Minibinder design against a bacterial HicB family antitoxin

The target was a bacterial HicB family antitoxin from a type II toxin-antitoxin system, and the sequence used may represent one domain of it.

Target sequence: MMQYKGYAAEVEFDDSVGCLHGRVVNSGAYSIATFAATDVEGIRREFHRSIDEYLKSCEEDGIEPRRPFSGKLNVRLGPDLHQRVARSATESGLSLNSWIMQALEKSVSE

The starting design was a helical minibinder of 68 residues: MKKFFKGLSKSQKEYLERQENAIEMFLDKAKNADPEAKEKLLALAKETEESMLRFRKAIRKKAEEEYQ

The two are predicted to dock like this:
């Protein structure tokens, strides 16, 4: 996956048509950019330029750009929940982060 | 489409024009693609078009707020 200024893009080669195509995948409900090229250098260039032009356009109009989802967030659990989660993670042989990720994955998959 | 670019700043035109060029490439490549690749390329073109319309709508809404 290509990354630029926090945005990530998936790139796929379609052998039947001989081109690469990509889309930004971490800009929320819809992709802020899709692009195509015939080689790796071209697809990287299209990705970088699309992001740069998008951000510059938003800045000029005072429009808040769709920020990339980095996969990092801060959560305030409060002392009671924090202690209970920490204990559960230890009892499960998991780090606090791993335990939380597993719990969150289960919740959003259901 | 020229009508999507009328009254836009240079940066807005460049962004939207790049996305339009991507749509043109997806559609051109789809002409001779096998059925699976064609469906995928057409879906990418549609997603791009919808994204451009949402962006254009946001610009129009911002401009209306400043006029009021």
């Amino acid at each position: 996956m290509m990354q630029y200024k926090g945005y990530a893009a998936e790139v796929e080669f379609d052998d039947s048509v001989g081109c690469l195509h990509g889309r930004v995948v971490n800009s929320g409900a819809y992709s802020i950019a899709t692009f195509a090229a015939t080689d790796v250098e071209g697809i990287r260039r299209e990705f970088h330029r699309s992001i740069d032009e998008y951000l510059k356009s938003c800045e000029e109009d005072g429009i808040e750009p769709r920020r990339p989802f980095s996969g990092k967030l801060n959560v305030r659990l409060g002392p009671d929940l924090h202690q209970r989660v920490a204990r559960s993670a230890t009892e499960s042989g998991l780090s606090l982060n791993s335990w939380i990720m597993q719990a969150l994955e289960k919740s959003v998959s259901e | 489409m020229k009508k999507f670019f009328k009254g836009l700043s240079k940066s807005q035109k460049e962004y939207l024009e790049r996305q339009e060029n991507a749509i043109e490439m997806f559609l051109d490549k789809a002409k001779n693609a096998d059925p699976e690749a064609k469906e995928k390329l057409l879906a990418l073109a549609k997603e791009t078009e919808e994204s451009m319309l949402r962006f254009r709508k946001a610009i129009r809404k911002k401009a209306e707020e400043e006029y009021q």

The site spanned a helix, neighbouring strands and their loops. The target's helix offered Tyr54 and the acidic Glu46, Glu53, Glu60 and Asp61, while its strands offered Glu12, Cys19, His21, Arg23 and the stretch from Ala33 to Ala36. All structures and binding outcomes here came from prediction, and none was measured.

Each variant was built on the working design, meaning the best so far, and compared with it. Mutations always refer to the binder.

The first variant, Lys40→Arg in the binder's second helix, was predicted to be tolerated. The lysine had formed a salt bridge with target Glu12 and rested against His21. Arginine kept the bridge and extended it to target Asp14, but lost the His21 contact. The gain and loss may have cancelled, and the starting sequence remained the working design.

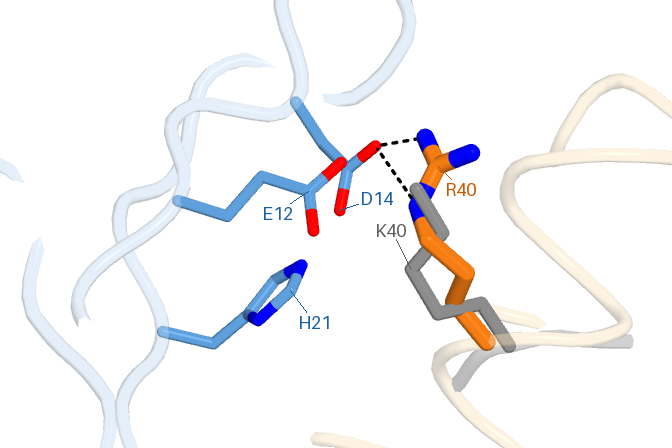
Lys40→Arg beside target Glu12, Asp14 and His21, with the old side chain in gray, the new one in orange and target residues in blue. Each close-up shows one of several predicted models, with close polar atoms joined by dashes; the text counts only contacts that most of the models share.

With Tyr15→Phe in the first helix and Leu41→Ala in the second, the modelled interface deteriorated. Tyr15 had lain against target Glu53 and Tyr54 and hydrogen-bonded to the backbone of Ile32, while Leu41 had packed against target Val17. Phenylalanine lacks the hydroxyl for that bond, and alanine has little reach, so either loss could have mattered. The variant could not be placed reliably on the target and was dropped.

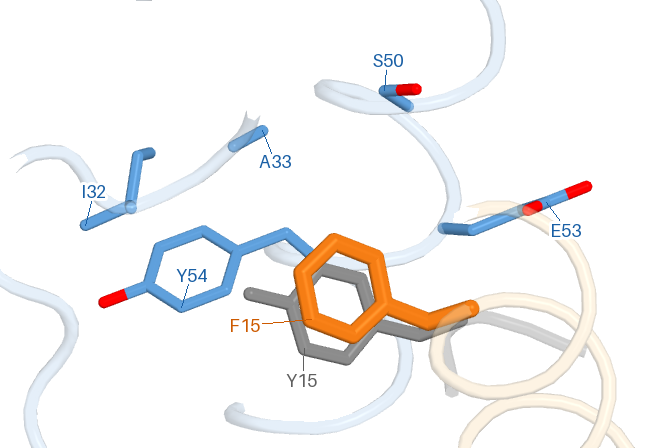
Tyr15→Phe with target Ile32, Ala33, Ser50, Glu53 and Tyr54.

Phe55→Trp, in the second helix, was predicted to be damaging. The phenylalanine had packed against target Tyr54, and no dependable pose emerged with tryptophan. The larger double ring may not have fitted the same space, so Phe55 stayed.

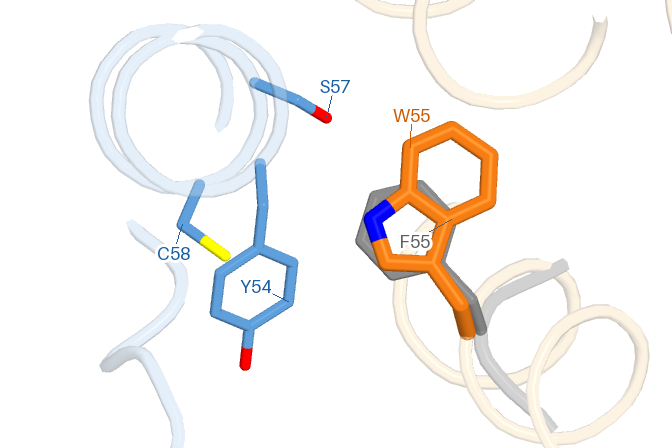
Phe55→Trp beside target Tyr54, Ser57 and Cys58.

Ala22→Asp in the first helix made the modelled interface deteriorate and was not kept. The alanine had only grazed target Thr34 and Phe35. The variant's position on the target was uncertain, but a carboxylate so close to the strand would plausibly lose water without gaining a charged partner.

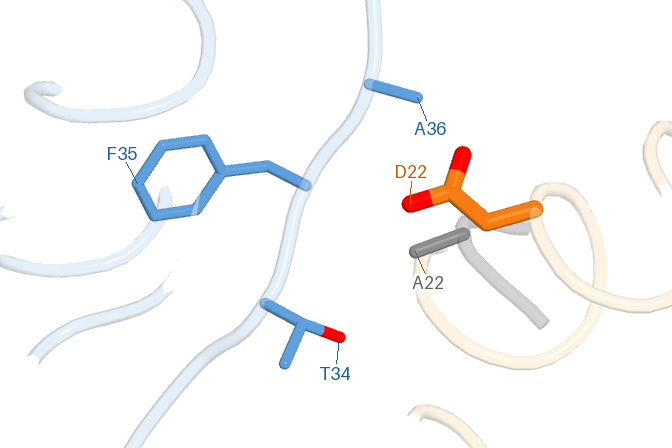
Ala22→Asp near target Thr34, Phe35 and Ala36.

The combination of Arg18→Trp, Phe26→Tyr and Asp34→Ser was predicted to be severely damaging. In the first helix, Arg18 had formed salt bridges with target Glu46 and Glu53 and lain along Arg49 and Ser50, while Phe26 had packed on target His21, Thr34 and Ala36. Asp34, in the loop between the helices, had hardly met target Ser16. The mutations removed a paired charge and added a hydroxyl to a packed ring, but with no reliable pose their effects could not be separated. None was retained.

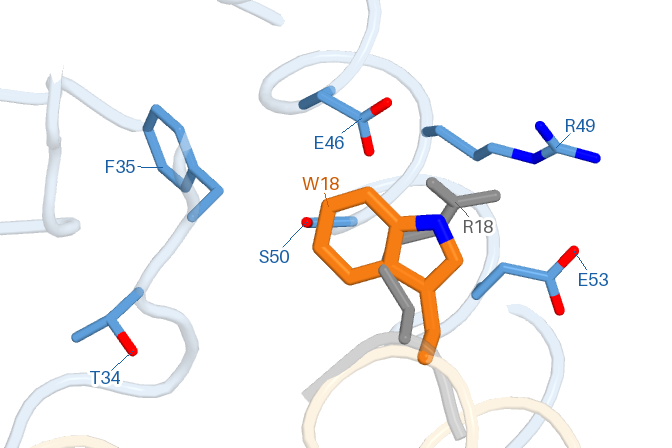
Arg18→Trp with target Thr34, Phe35, Glu46, Arg49, Ser50 and Glu53.

When Glu47→Asp and Phe55→Thr were made together in the second helix, the modelled interface deteriorated. Glu47 had formed a salt bridge with target Arg23, which the shorter aspartate might struggle to reach. Threonine, in turn, could offer little of the surface that Phe55 had presented to target Tyr54. Neither explanation could be checked in the uncertain model, and the pair was discarded.

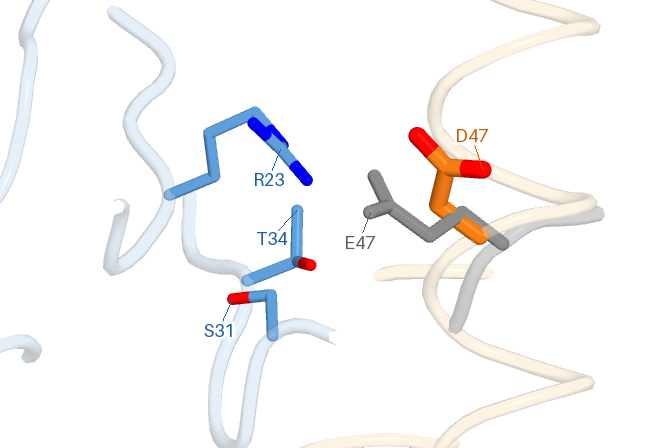
Glu47→Asp near target Arg23, Ser31 and Thr34.

Ser11→Trp, near the start of the first helix, caused a large deterioration in the modelled interface. The serine had sat against target Lys56 and Ser57 and hydrogen-bonded to Glu60. The variant had no credible docked position, probably because so bulky a ring crowded the target's helix. The working design was unchanged.

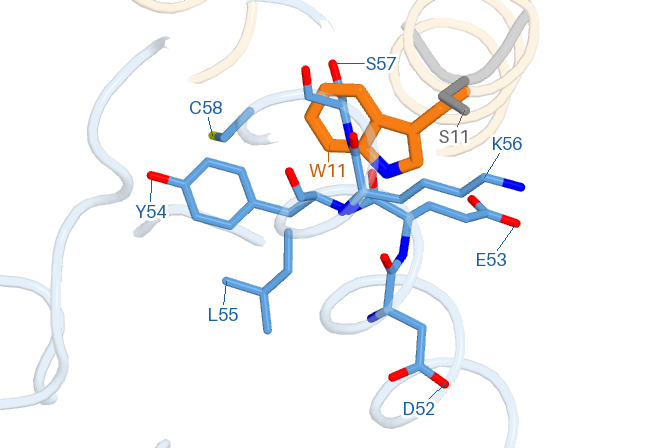
Ser11→Trp, with the variant laid onto the earlier design's pose, beside target residues Asp52 to Cys58.

Arg18→Glu together with Ile59→Gly was predicted to be damaging and was set aside. The first mutation put a negative charge where arginine had paired with target Glu46 and Glu53. The second removed a side chain that had only brushed target Asp61 and Ile63, and placed a flexible glycine within the second helix. Repulsion and a less stable helix were both plausible causes of the poorly defined complex.

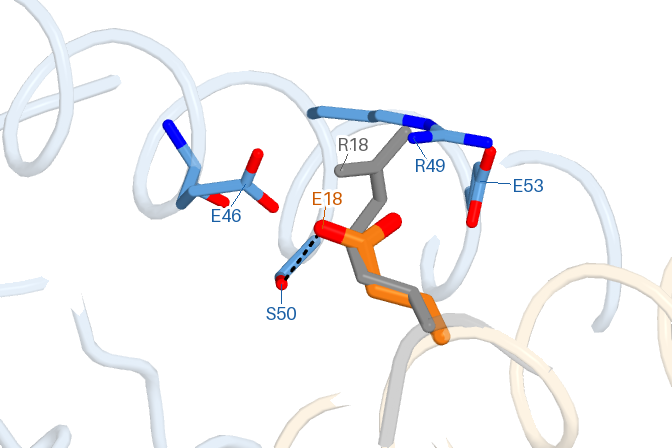
Arg18→Glu among target Glu46, Arg49, Ser50 and Glu53.

A variant carrying Arg18→Lys, Lys29→Ser and Ala58→Gly also deteriorated in the model and was not adopted. Lysine preserved the charge at position 18, though it is shorter than arginine and less able to span target Glu46 and Glu53. Lys29, in the first helix, had packed on target Val17 and Cys19, while Ala58, in the second, had scarcely reached target Ile63. No trustworthy pose showed which shortened side chain mattered most.

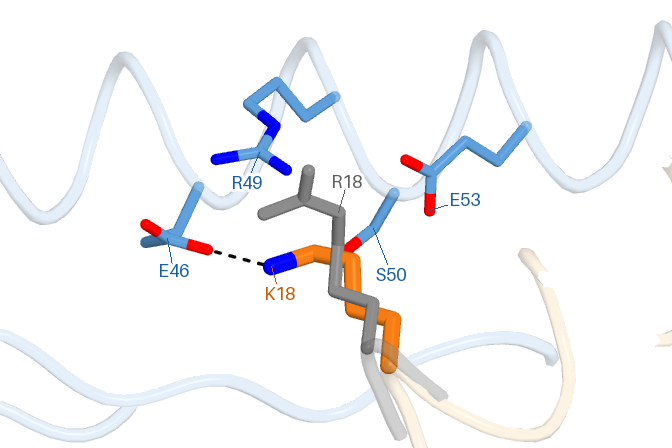
Arg18→Lys with target Glu46, Arg49, Ser50 and Glu53.

For Arg18→Ser with Ile59→Val, the prediction was a damaging effect and an unresolved binding position. Serine had neither the charge nor the length for arginine's contacts with target Glu46 and Glu53. Valine was a modest trim at the margin near target Ile63, so position 18 was the likelier cause, though this was not isolated. Both original residues stayed.

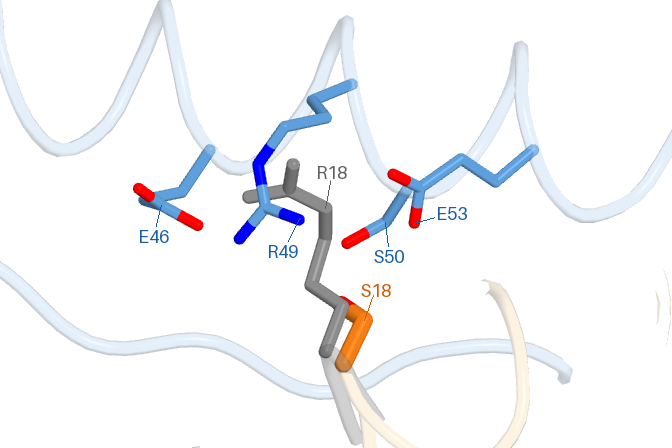
Arg18→Ser facing target Glu46, Arg49, Ser50 and Glu53.

Arg18→Glu on its own was predicted to be damaging. Arginine's salt bridges gave way to a complex that could not be modelled with confidence, showing that the charge reversal did harm even without Ile59→Gly. Although target Arg49 was close enough to be a possible partner for glutamate, the acidic Glu46 and Glu53 appeared to dominate this patch. The mutation was rejected.

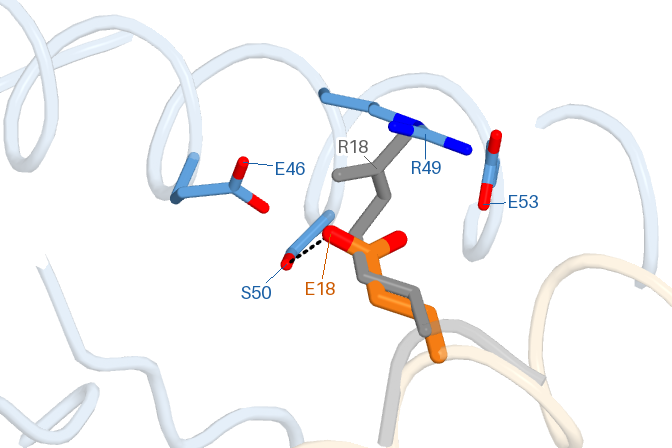
Arg18→Glu as a single mutation, beside target Glu46, Arg49, Ser50 and Glu53.

With Arg18→Tyr alone, the modelled interface deteriorated, again without a settled pose. Tyrosine could in principle pack along the target's helix and donate a hydrogen bond, but it could not form salt bridges with Glu46 and Glu53. Bulk and polarity were apparently no substitute for arginine's charge and reach, and the working design kept Arg18.

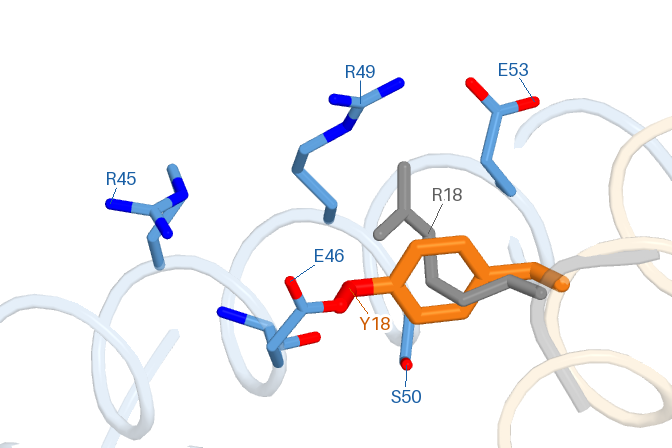
Arg18→Tyr near target Arg45, Glu46, Arg49, Ser50 and Glu53.

Ser51→Thr and Glu66→Arg, both in the second helix, were together predicted to be advantageous. Threonine kept serine's hydrogen bond to the backbone of target Ser31 and, with its extra methyl group, added packing on Ile32. Glu66 had made no lasting contact, whereas the arginine formed a salt bridge with target Asp61 and hydrogen-bonded to its backbone. Elsewhere, binder Ser11 and Gln12 gained backbone hydrogen bonds with target Ser57, and Gln12 took over from Ser11 in packing against it. Either mutation could have contributed, and both entered the working design.

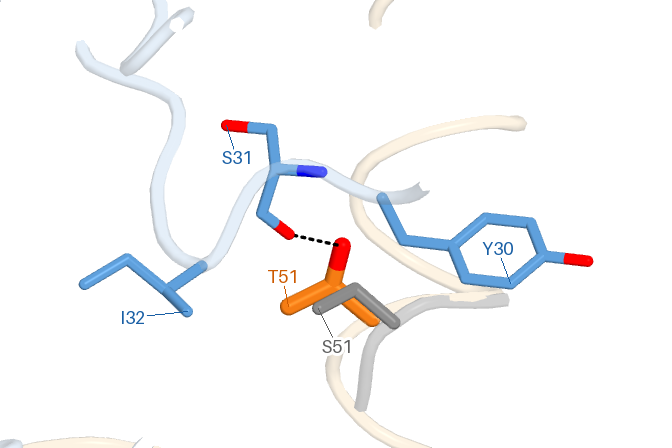
Ser51→Thr beside target Tyr30, Ser31 and Ile32.

The modelled interface improved with Ser9→Lys, in the loop just before the first helix. The serine had hydrogen-bonded to target Glu60. Lysine bonded to the backbone of Glu60 and also formed a salt bridge with Asp61. A long, positive side chain seemed well suited to this acidic end of the target's helix, and it was carried forward.

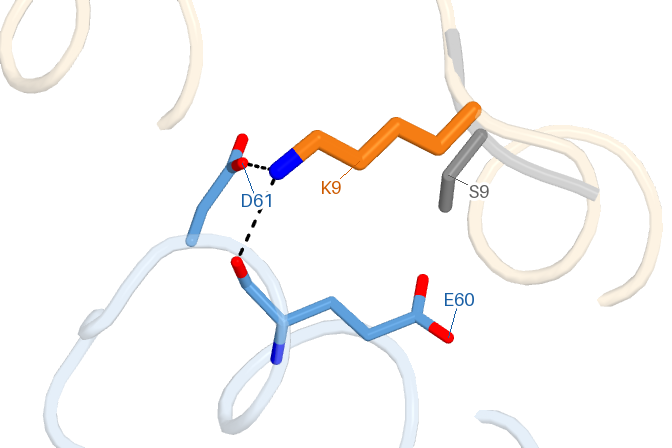
Ser9→Lys with target Glu60 and Asp61.

Pairing Arg18→Lys with Lys62→Phe made the modelled interface deteriorate sharply. Lys62, late in the second helix, had packed on target Gly62 and Ile63 and hydrogen-bonded to the Gly62 backbone, a bond that a phenyl ring cannot make. At position 18, lysine may again have reached the target's glutamates less well than arginine, although it was never tested alone. The variant lacked a convincing pose and was abandoned.

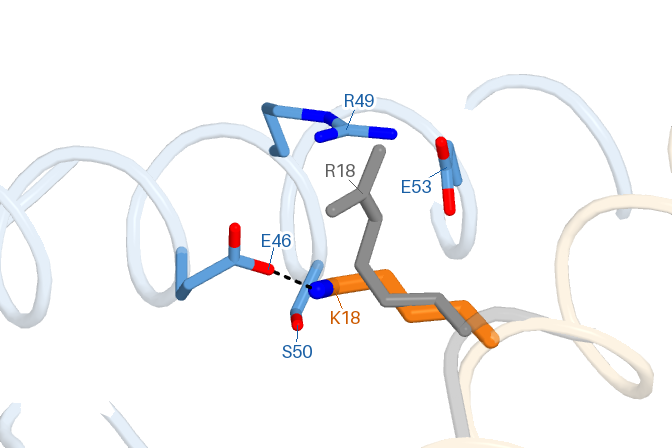
Arg18→Lys set against target Glu46, Arg49, Ser50 and Glu53.

Ser11→Ile and Met25→Phe, both in the first helix, improved the modelled interface and joined the working design. Isoleucine gave up serine's hydrogen bond to target Glu60 but kept the backbone bond to Ser57, and its packing extended beyond Lys56 to Glu53, Ser57 and Glu60. Charged side chains have nonpolar stems, which a moderately sized hydrophobic residue can cover. This suggested that the earlier trouble with tryptophan lay in its size or shape. Phe25 retained methionine's contact with target Ala36 and added Cys19. The benefit could not be divided between the mutations.

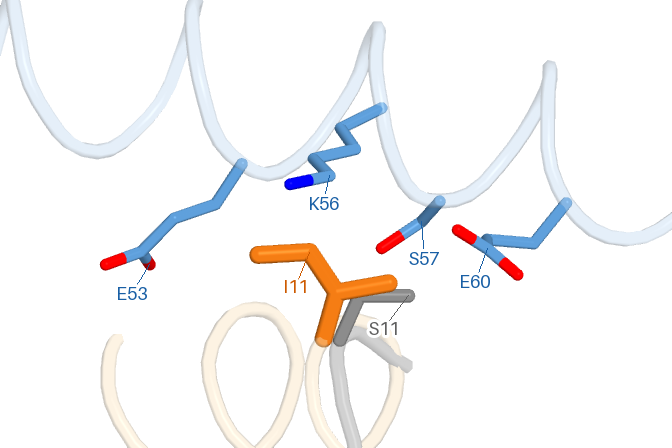
Ser11→Ile against target Glu53, Lys56, Ser57 and Glu60.

Lys10→Glu, at the start of the first helix, was predicted to be tolerated, leaving the interface about as it was. Neither side chain made a persistent contact with the target, which probably explained why reversing the charge mattered so little. The working design retained lysine.

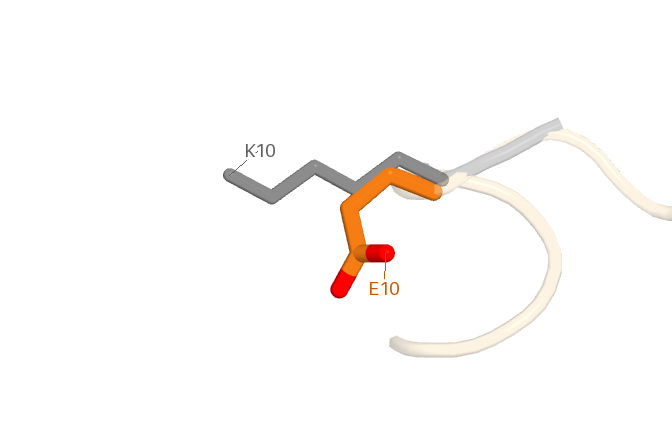
Lys10→Glu, with no target residue close enough to be drawn.

Ala33→Pro, in the loop joining the helices, was predicted to be highly damaging. The alanine had made only glancing contact with target Val17, too little to explain the result. Proline restricts the backbone and lacks an amide hydrogen, so it may have distorted the turn that positioned the helices. The variant could not be docked with any certainty and was left out.

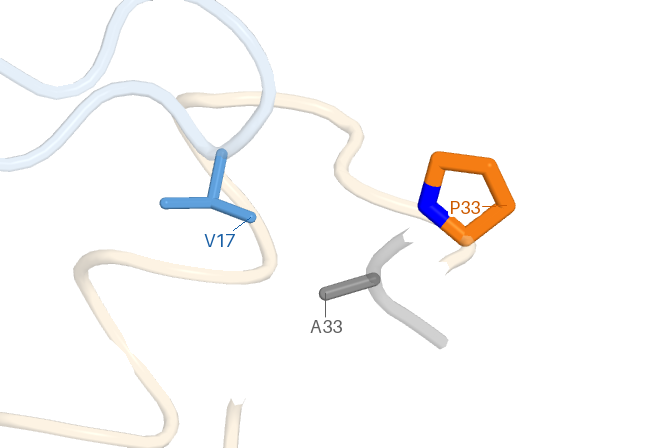
Ala33→Pro near target Val17, with the variant laid onto the earlier design's pose.

With Glu14→Ile, Ala37→Ser and Ala58→Lys combined, the modelled interface improved. In the first helix, Glu14 had held a negative charge close to target Glu53, and isoleucine packed there without that repulsion. In the second helix, Ala37 had merely skimmed target Asp14, Ser16 and Val17, whereas serine hydrogen-bonded to Asp14 and Ser16. Lys58 turned alanine's marginal contact with target Ile63 into packing, despite lying near the positive charge of the target's Arg66. Binder Lys62 also gained packing on target Asp61. All three mutations were kept, with their individual contributions unknown.

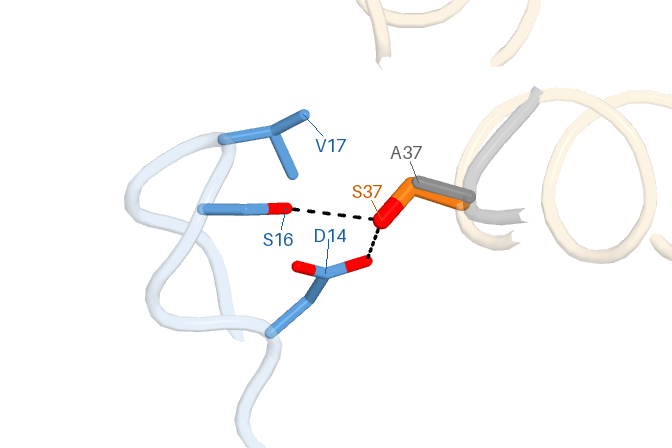
Ala37→Ser beside target Asp14, Ser16 and Val17.

This last variant was the best overall, with a confidently modelled interface predicted to be far better than that of the start. It carried Ser9→Lys, Ser11→Ile, Glu14→Ile, Met25→Phe, Ala37→Ser, Ser51→Thr, Ala58→Lys and Glu66→Arg.

Final sequence: MKKFFKGLKKIQKIYLERQENAIEFFLDKAKNADPESKEKLLALAKETEETMLRFRKKIRKKAEERYQ

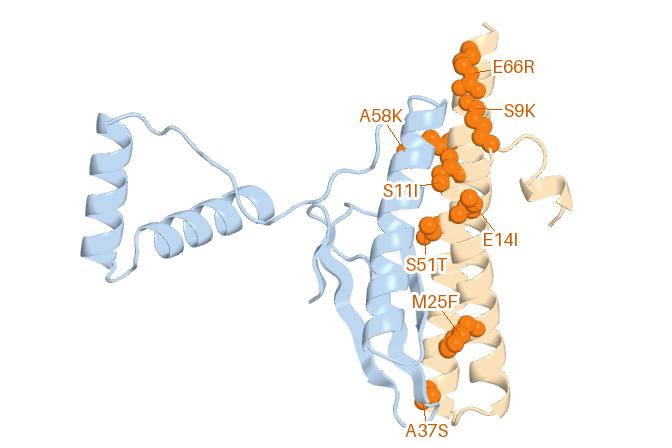
The final complex, with the target in pale blue, the binder in pale orange and side chains that differ from the start as orange spheres.

Overall, the predictions favored positive charge facing the acids of the target's helix. Binder Arg18 paired with Glu46 and Glu53, and every variant that replaced it did worse. Lys9 and Arg66 engaged target Asp61, with Lys9 supported by a single mutation. Along the same helix, the favored design used medium-sized hydrophobic residues at positions 11 and 14, and set Tyr15 and Phe55 against target Tyr54.

On the target's strands, the predictions favored phenylalanines at binder positions 25 and 26, a positive residue at 40 for target Glu12, and glutamate at 47 for target Arg23. At the target's loops, the favored design had small hydroxyl-bearing side chains at 37 and 51 and lysines at 58 and 62, although evidence for these came from combined mutations. The models argued against tryptophan at 11 or 55, an acid or tyrosine at 18, aspartate at 22 and proline at 33.